The target is the mRNA interferase MazF.

Target sequence: MRRGQVWRIPTVGRERTVLVVGADEVTALYGQALCVVVHEPGAFPESLVTVPLTEPVQGVVGVPDVAGFRQARFDHGKLLGRVDTDTMERVEIALRAILEL

Starting minibinder, 71 residues: SERIRRVVRELILWGRLAIMNGGRILENIRRRTGDERLYEEARRNIIRELEEDAEQAVRVVQILIREEAAS

This is the structural model for those sequences.
């Protein structure tokens, strides 16, 4: 799994759609990828910390909903595609906002 | 550099998640068992893991700084 990819992965009790935001170096070293969870369209009002997606799936990212997922989750998951550069930049801006940096 | 700043930001987020998860584990032990020995053992293990993670995070940043300086 690599930064910018959207995956559907098995988690306890259900599948989740996640966007990988972790740097590839950290992901490789930790054996886990830092991700934000992709929710259905309209799950969150538009804000500084929410980012809509249209590719590779339709949804919305609420950036405070961040979690780590181990390599094993992705081994049994499905890669859906990558978000574009503008979307990743908006996510990066939102990540800065939740850290107040 | 922007790459190094993104990595540092990510490492801070990992630290926050680990602290929050550790707190949840300890609260659950206290609520469900009331066993202070088990609580203290878990607390020591969690702190040790956080310290190891912090040391590894420093090494990651040092490697990236060296690589950027060499290019």

Every structure and binding outcome here comes from prediction, and none has been measured.

The first candidate makes the substitution E10A in the binder's first helix and is predicted to be neutral. Glu10 lies against the target's Gly22, Val26 and Leu34 and hydrogen bonds to its backbone at Ala23, while alanine keeps only Val26. The binder shifts: its Arg6 and Arg9 leave target Glu92, and its Asp53 gains hydrogen bonds with target Tyr30 and Gln32. These gains may offset the losses. The starting design remains the baseline.

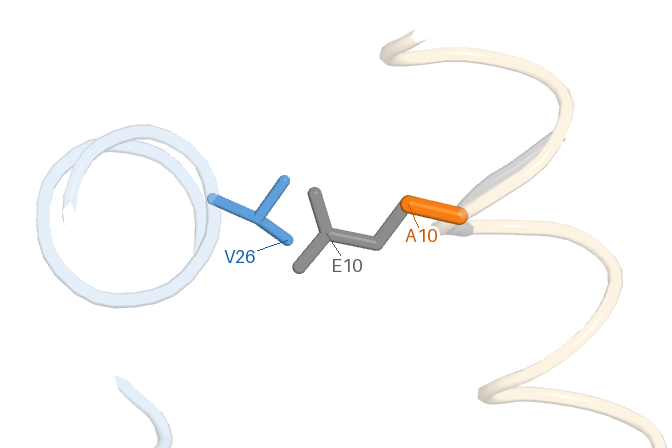
E10A beside target Val26, with the old binder laid onto the new pose, the old side chain gray, the new one orange and the target blue. The close-ups each come from a single predicted structure, whose polar contacts are dashed; the description keeps to bonds found in a majority of the models.

Combining E2V, R6K and A57V ranks worse. In the baseline, binder Glu2 grazes target Arg96, Ala57 grazes target Tyr30, and Arg6 rests on target Glu92, near the like-charged target Arg3. The candidate has no reliable predicted placement, so its new contacts are unknown and no single substitution can be blamed.

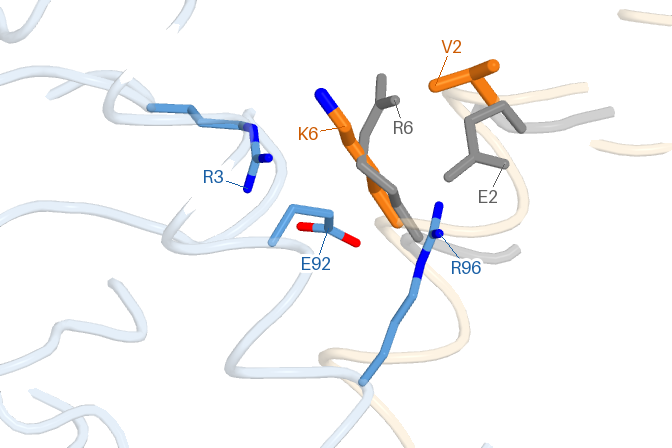
R6K and E2V, overlaid on the baseline pose, with target Arg3, Glu92 and Arg96.

With R6N, E10Q and L11F, the design comes out behind in the prediction. Two charges disappear from the binder, and a larger ring replaces Leu11, which sits against target Val26 and Tyr30. The modelled complex is too uncertain to show which change matters.

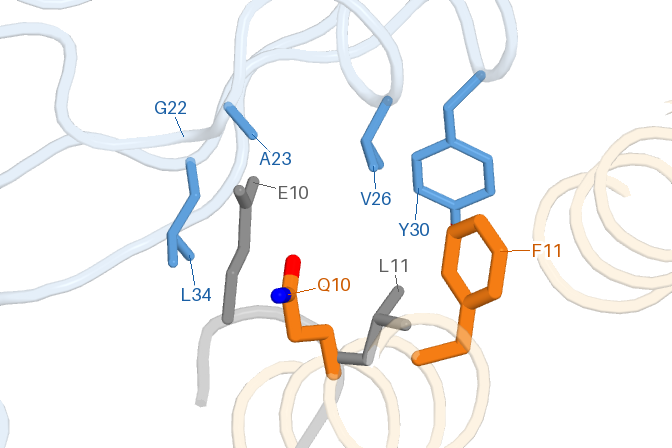
E10Q and L11F among target Gly22, Ala23, Val26, Tyr30 and Leu34.

D35S is expected to leave affinity about unchanged. Position 35 lies in a binder loop, where neither aspartate nor serine keeps in touch with MazF. Elsewhere, binder Arg6 gains a salt bridge to target Glu92 and Arg9 meets target Leu101, while Gln56 loses target Tyr30. The substitution is not kept.

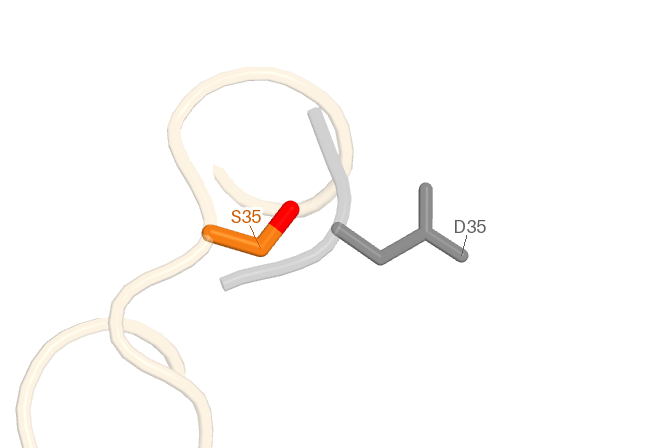
D35S, with no target residue near enough to draw.

R6E is predicted to be deleterious. Binder Arg6 sits near both Arg3 and Glu92 of the target, so reversing its charge could relieve one repulsion while creating another. An unfavorable meeting with Glu92 is a plausible explanation, but there is no dependable pose in which to check it.

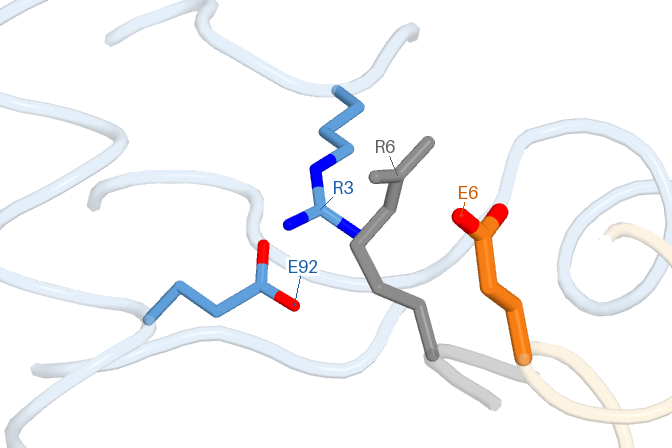
R6E with target Arg3 and Glu92.

The next candidate, I12S, ranks worse. Binder Ile12 only brushes target Leu99, which hardly explains the result, and the serine variant cannot be placed reliably. Serine is smaller, more polar and less favorable in a helix, so the cost may lie in the binder's own structure.

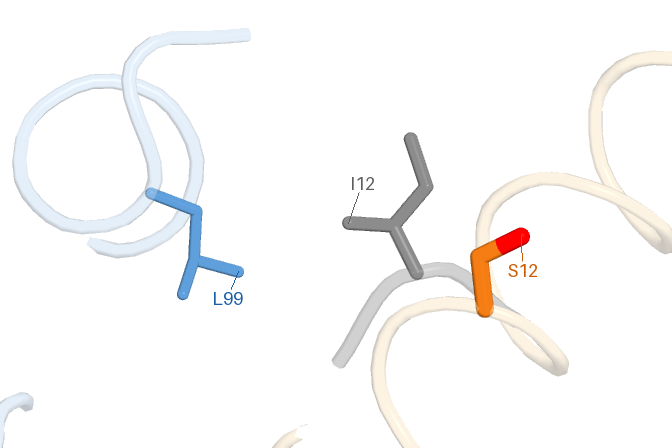
I12S beside target Leu99.

Q56R, in the binder's second helix, comes out level in the prediction. Glutamine and arginine both lie against target Leu29 and Tyr30. Each has a stretch of methylene groups before its polar tip, which probably provides similar packing. The baseline keeps Gln56.

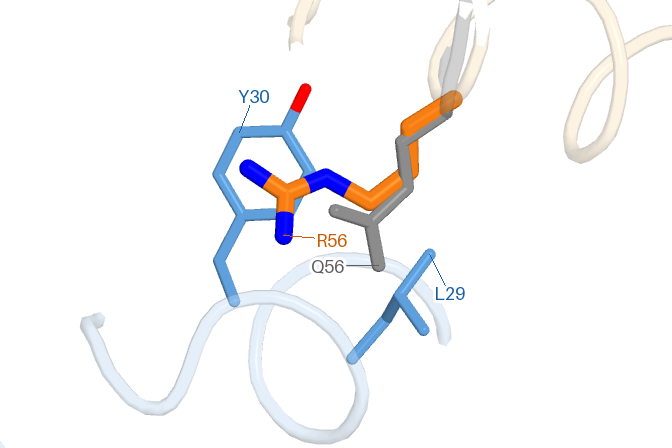
Q56R with target Leu29 and Tyr30.

L11I is expected to reduce affinity. Binder Leu11 nestles against target Val26 and Tyr30, and with isoleucine no clear binding arrangement emerges. The two side chains are the same size, but isoleucine branches closer to the backbone, suggesting that shape matters here as well as hydrophobicity.

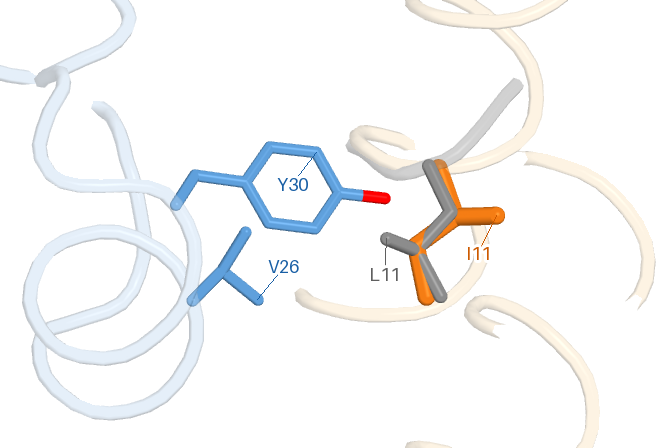
L11I, overlaid on the baseline pose, with target Val26 and Tyr30.

A candidate carrying E10L, L11F and L17F comes out ahead in the prediction and becomes the baseline. Binder Leu10 only skims target Leu34, giving up glutamate's wider packing and its hydrogen bond. Phe11 keeps target Tyr30 but loses Val26, and Phe17 lies on target Leu99, whereas Leu17 touches the target's Val66 and Ala67.

The binder also shifts. Its Arg6 and Arg9 leave target Glu92, while its Asp53 gains a backbone hydrogen bond with target Tyr30, a hydrogen bond to Gln32 and a salt bridge to Arg70. This polar anchor on the second helix may contribute, though the three substitutions cannot be credited separately.

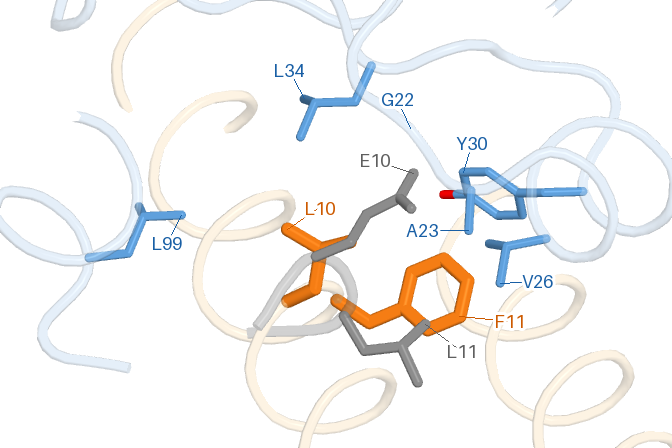
E10L and L11F with target Gly22, Ala23, Val26, Tyr30, Leu34 and Leu99.

Against this baseline, V7K with F11L and F17L ranks far worse. Binder Val7 rests on target Val26, Phe11 on target Tyr30 and Phe17 on target Leu99. The candidate removes both rings and puts a charge at a nonpolar contact. Either could be costly, and its placement is too doubtful to tell them apart.

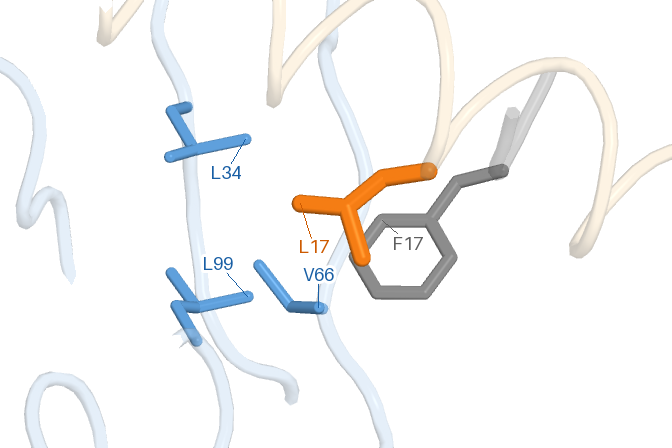
F17L with target Leu34, Val66 and Leu99.

Together, R9E, D53F and I63V are predicted to be deleterious. Phenylalanine cannot reproduce binder Asp53's side-chain bonds to target Gln32 and Arg70. Valine shortens Ile63, which touches target Leu29, while Arg9 has only a glancing contact with target Leu101. Losing the polar anchor is a reasonable suspect, but that change is not isolated and no trustworthy pose results.

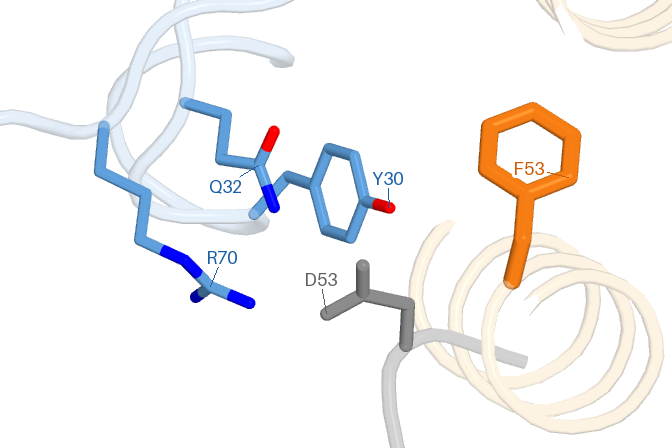
D53F with target Tyr30, Gln32 and Arg70.

L10E alone is expected to reduce affinity sharply. Binder Leu10 makes only a light contact with target Leu34, too little to explain such a drop, and the variant has no well-defined pose. Since the starting design accommodates Glu10, the likely lesson is that glutamate fits poorly in this particular setting, with Phe11 and Phe17 present.

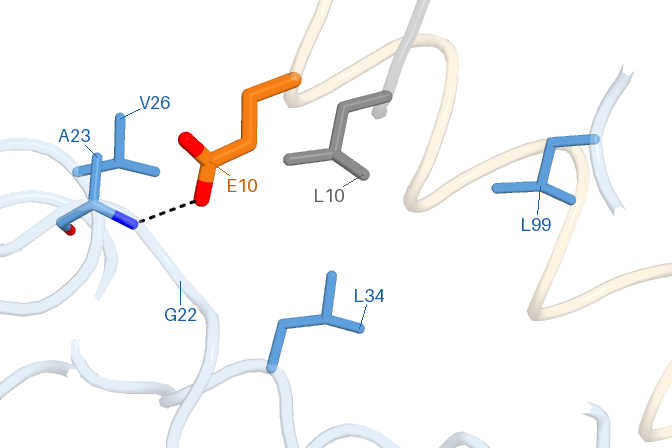
L10E among target Gly22, Ala23, Val26, Leu34 and Leu99.

The combination of R6N, Q56H and A57S falls far behind in the prediction. In the baseline, binder Gln56 hydrogen bonds to the backbone of target Leu29 and joins Ala57 against target Tyr30, while Arg6 is near the like-charged target Arg96. Histidine might miss that bond, and serine adds polarity beside the ring. Both ideas are inferences, as the candidate's position on MazF is unresolved.

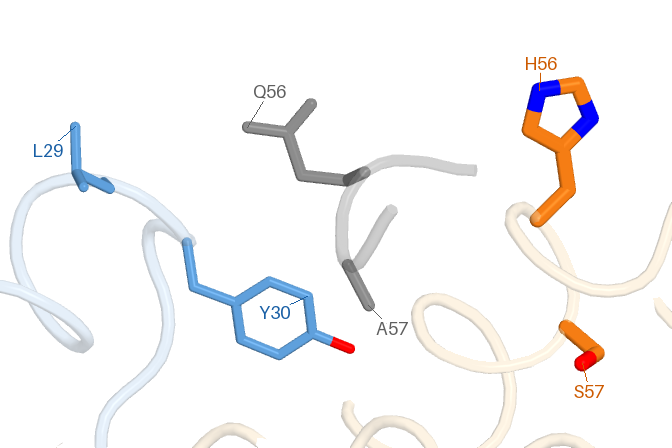
Q56H and A57S, overlaid on the baseline pose, with target Leu29 and Tyr30.

Next come V60F, L64M and E67F, jointly predicted to be strongly deleterious. Binder Val60 fits against target Leu29 and Tyr30, Leu64 touches target Glu25 and Leu29, and Glu67 lies near the like charge of target Glu25. Crowding by a ring at position 60 could outweigh any relief of repulsion, but without a credible pose the cause stays open.

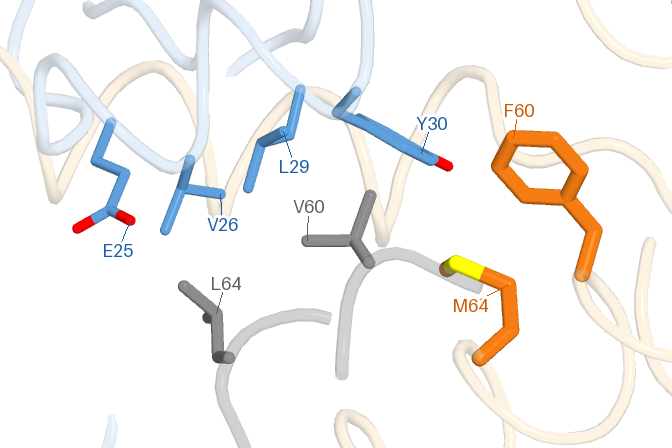
V60F and L64M, overlaid on the baseline pose, with target Glu25, Val26, Leu29 and Tyr30.

The candidate with L10E, F11L and W14L ranks far better and takes over as the baseline. Binder Glu10 replaces leucine's faint contact with packing against target Gly22, Ala23 and Val26, plus the hydrogen bond to the Ala23 backbone. Leu11 reaches target Val26 as well as Tyr30. Where Trp14 spreads over target Tyr30, Gln32, Ala33, Leu34 and Gly68, Leu14 touches just Tyr30 and Leu34. Binder Asp53 loses its backbone hydrogen bond with target Tyr30.

The same L10E ranks far worse alone, so the reversal depends on F11L, W14L or both. Perhaps less bulk along this face lets the first helix settle where glutamate can reach the target backbone. The design now differs from the start only by W14L and L17F.

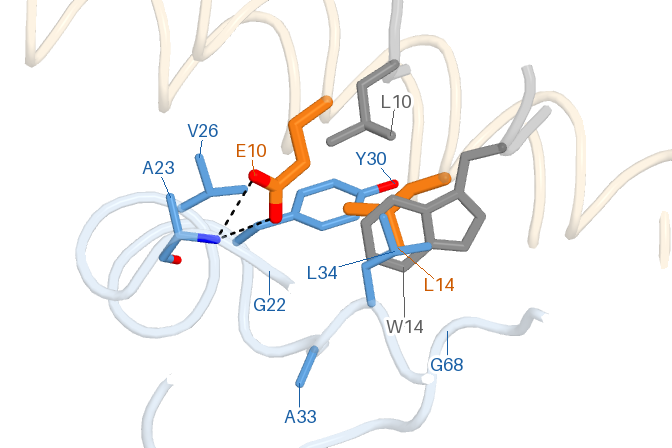
W14L and L10E with target Gly22, Ala23, Val26, Tyr30, Ala33, Leu34 and Gly68.

R9I, E10M and Q56V together are expected to reduce affinity greatly. Binder Arg9 has no persistent target contact, but Glu10 and Gln56 hydrogen bond to the target backbone at Ala23 and Leu29, respectively. Methionine and valine cannot stand in for those polar groups. That may be why no convincing complex emerges, although the individual effects are not separated.

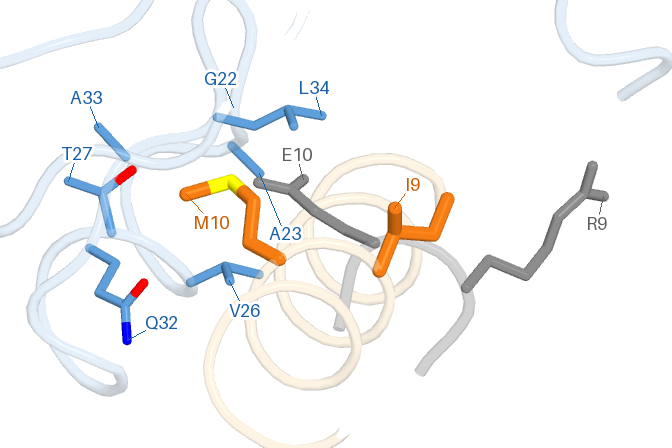
E10M and R9I, overlaid on the baseline pose, with target residues including Gly22, Ala23, Val26 and Leu34.

L13I is predicted to be beneficial and is carried into the baseline. Binder Leu13 touches target Leu99 and Leu101, whereas isoleucine keeps Leu99 and trades Leu101 for Leu34. Further along the helix, binder Asn21 gains a hydrogen bond to the backbone of target Val66. The different branching appears to suit this hydrophobic patch, and here the gain belongs to a single substitution.

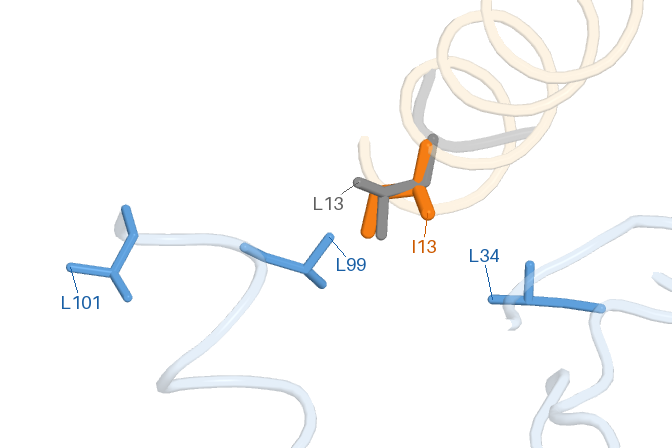
L13I with target Leu34, Leu99 and Leu101.

L64R comes out behind in the prediction, so the baseline keeps leucine. Binder Leu64 lies against target Leu29, while arginine instead forms a salt bridge with target Glu25. Binder Ile63 picks up a contact with target Leu29, but Asn21 loses its bond to target Val66. The new charge pair apparently does not repay the lost leucine packing and hydrogen bond.

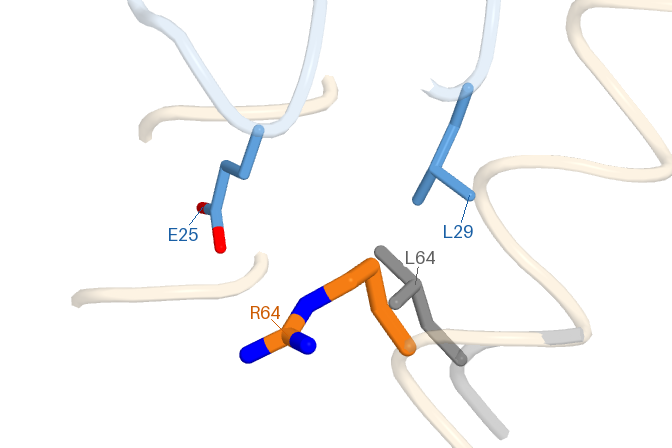
L64R with target Glu25 and Leu29.

The best design overall is the L13I candidate, which carries L13I, W14L and L17F relative to the start. It ranks far better than the starting design, and its interface is predicted with confidence.

Final sequence: SERIRRVVRELIILGRFAIMNGGRILENIRRRTGDERLYEEARRNIIRELEEDAEQAVRVVQILIREEAAS

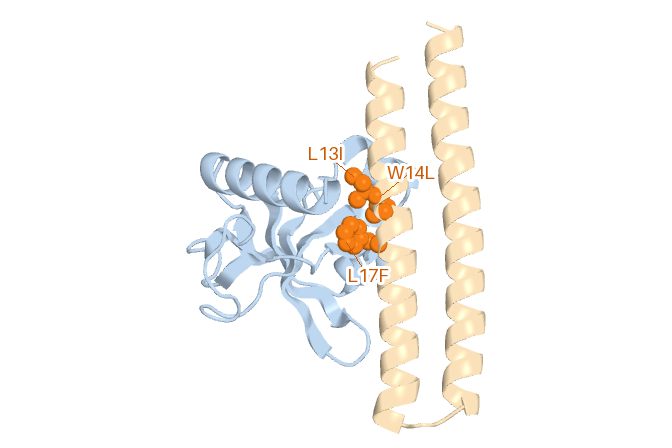
The whole final complex, with MazF pale blue, the binder pale orange and the side chains changed by L13I, W14L and L17F as orange spheres.

Against MazF, the predictions favor a closely fitted hydrophobic face on the binder's first helix. Val7 meets target Glu25 and Val26, Leu11 meets target Tyr30, Ile13 spans target Leu34 and Leu99, Leu14 touches target Tyr30 and Leu34, and Phe17 covers target Val66 and Leu99. Single substitutions support leucine over isoleucine at 11 and the reverse at 13. A medium aliphatic side chain at 14 and a ring at 17 are supported only in combination. On the second helix, the favored design keeps aliphatic Val60 and Leu64 against target Leu29.

Around that face, the predictions favor polar side chains with specific partners. Binder Glu10, Asn21 and Gln56 hydrogen bond to the target backbone at Ala23, Val66 and Leu29, respectively. The binder's acidic Glu49 and Asp53 pair with target Arg70, Asp53 also bonds to target Gln32, and binder Arg3 pairs with target Glu25. These need not all be essential: the starting design tolerates alanine at 10 or arginine at 56, and the value of Glu10 depends heavily on its neighbors.

In the settings tried, the predictions disfavor an acid at binder position 6, serine at 12, arginine at 64, and Glu10 alongside the aromatic trio of Phe11, Trp14 and Phe17. Lysine at 7 and rings at 53 or 60 also deserve caution, though they appear only with other substitutions. A broader contact or an added salt bridge does not by itself raise predicted affinity, so judge each side chain together with its neighbors on the helix.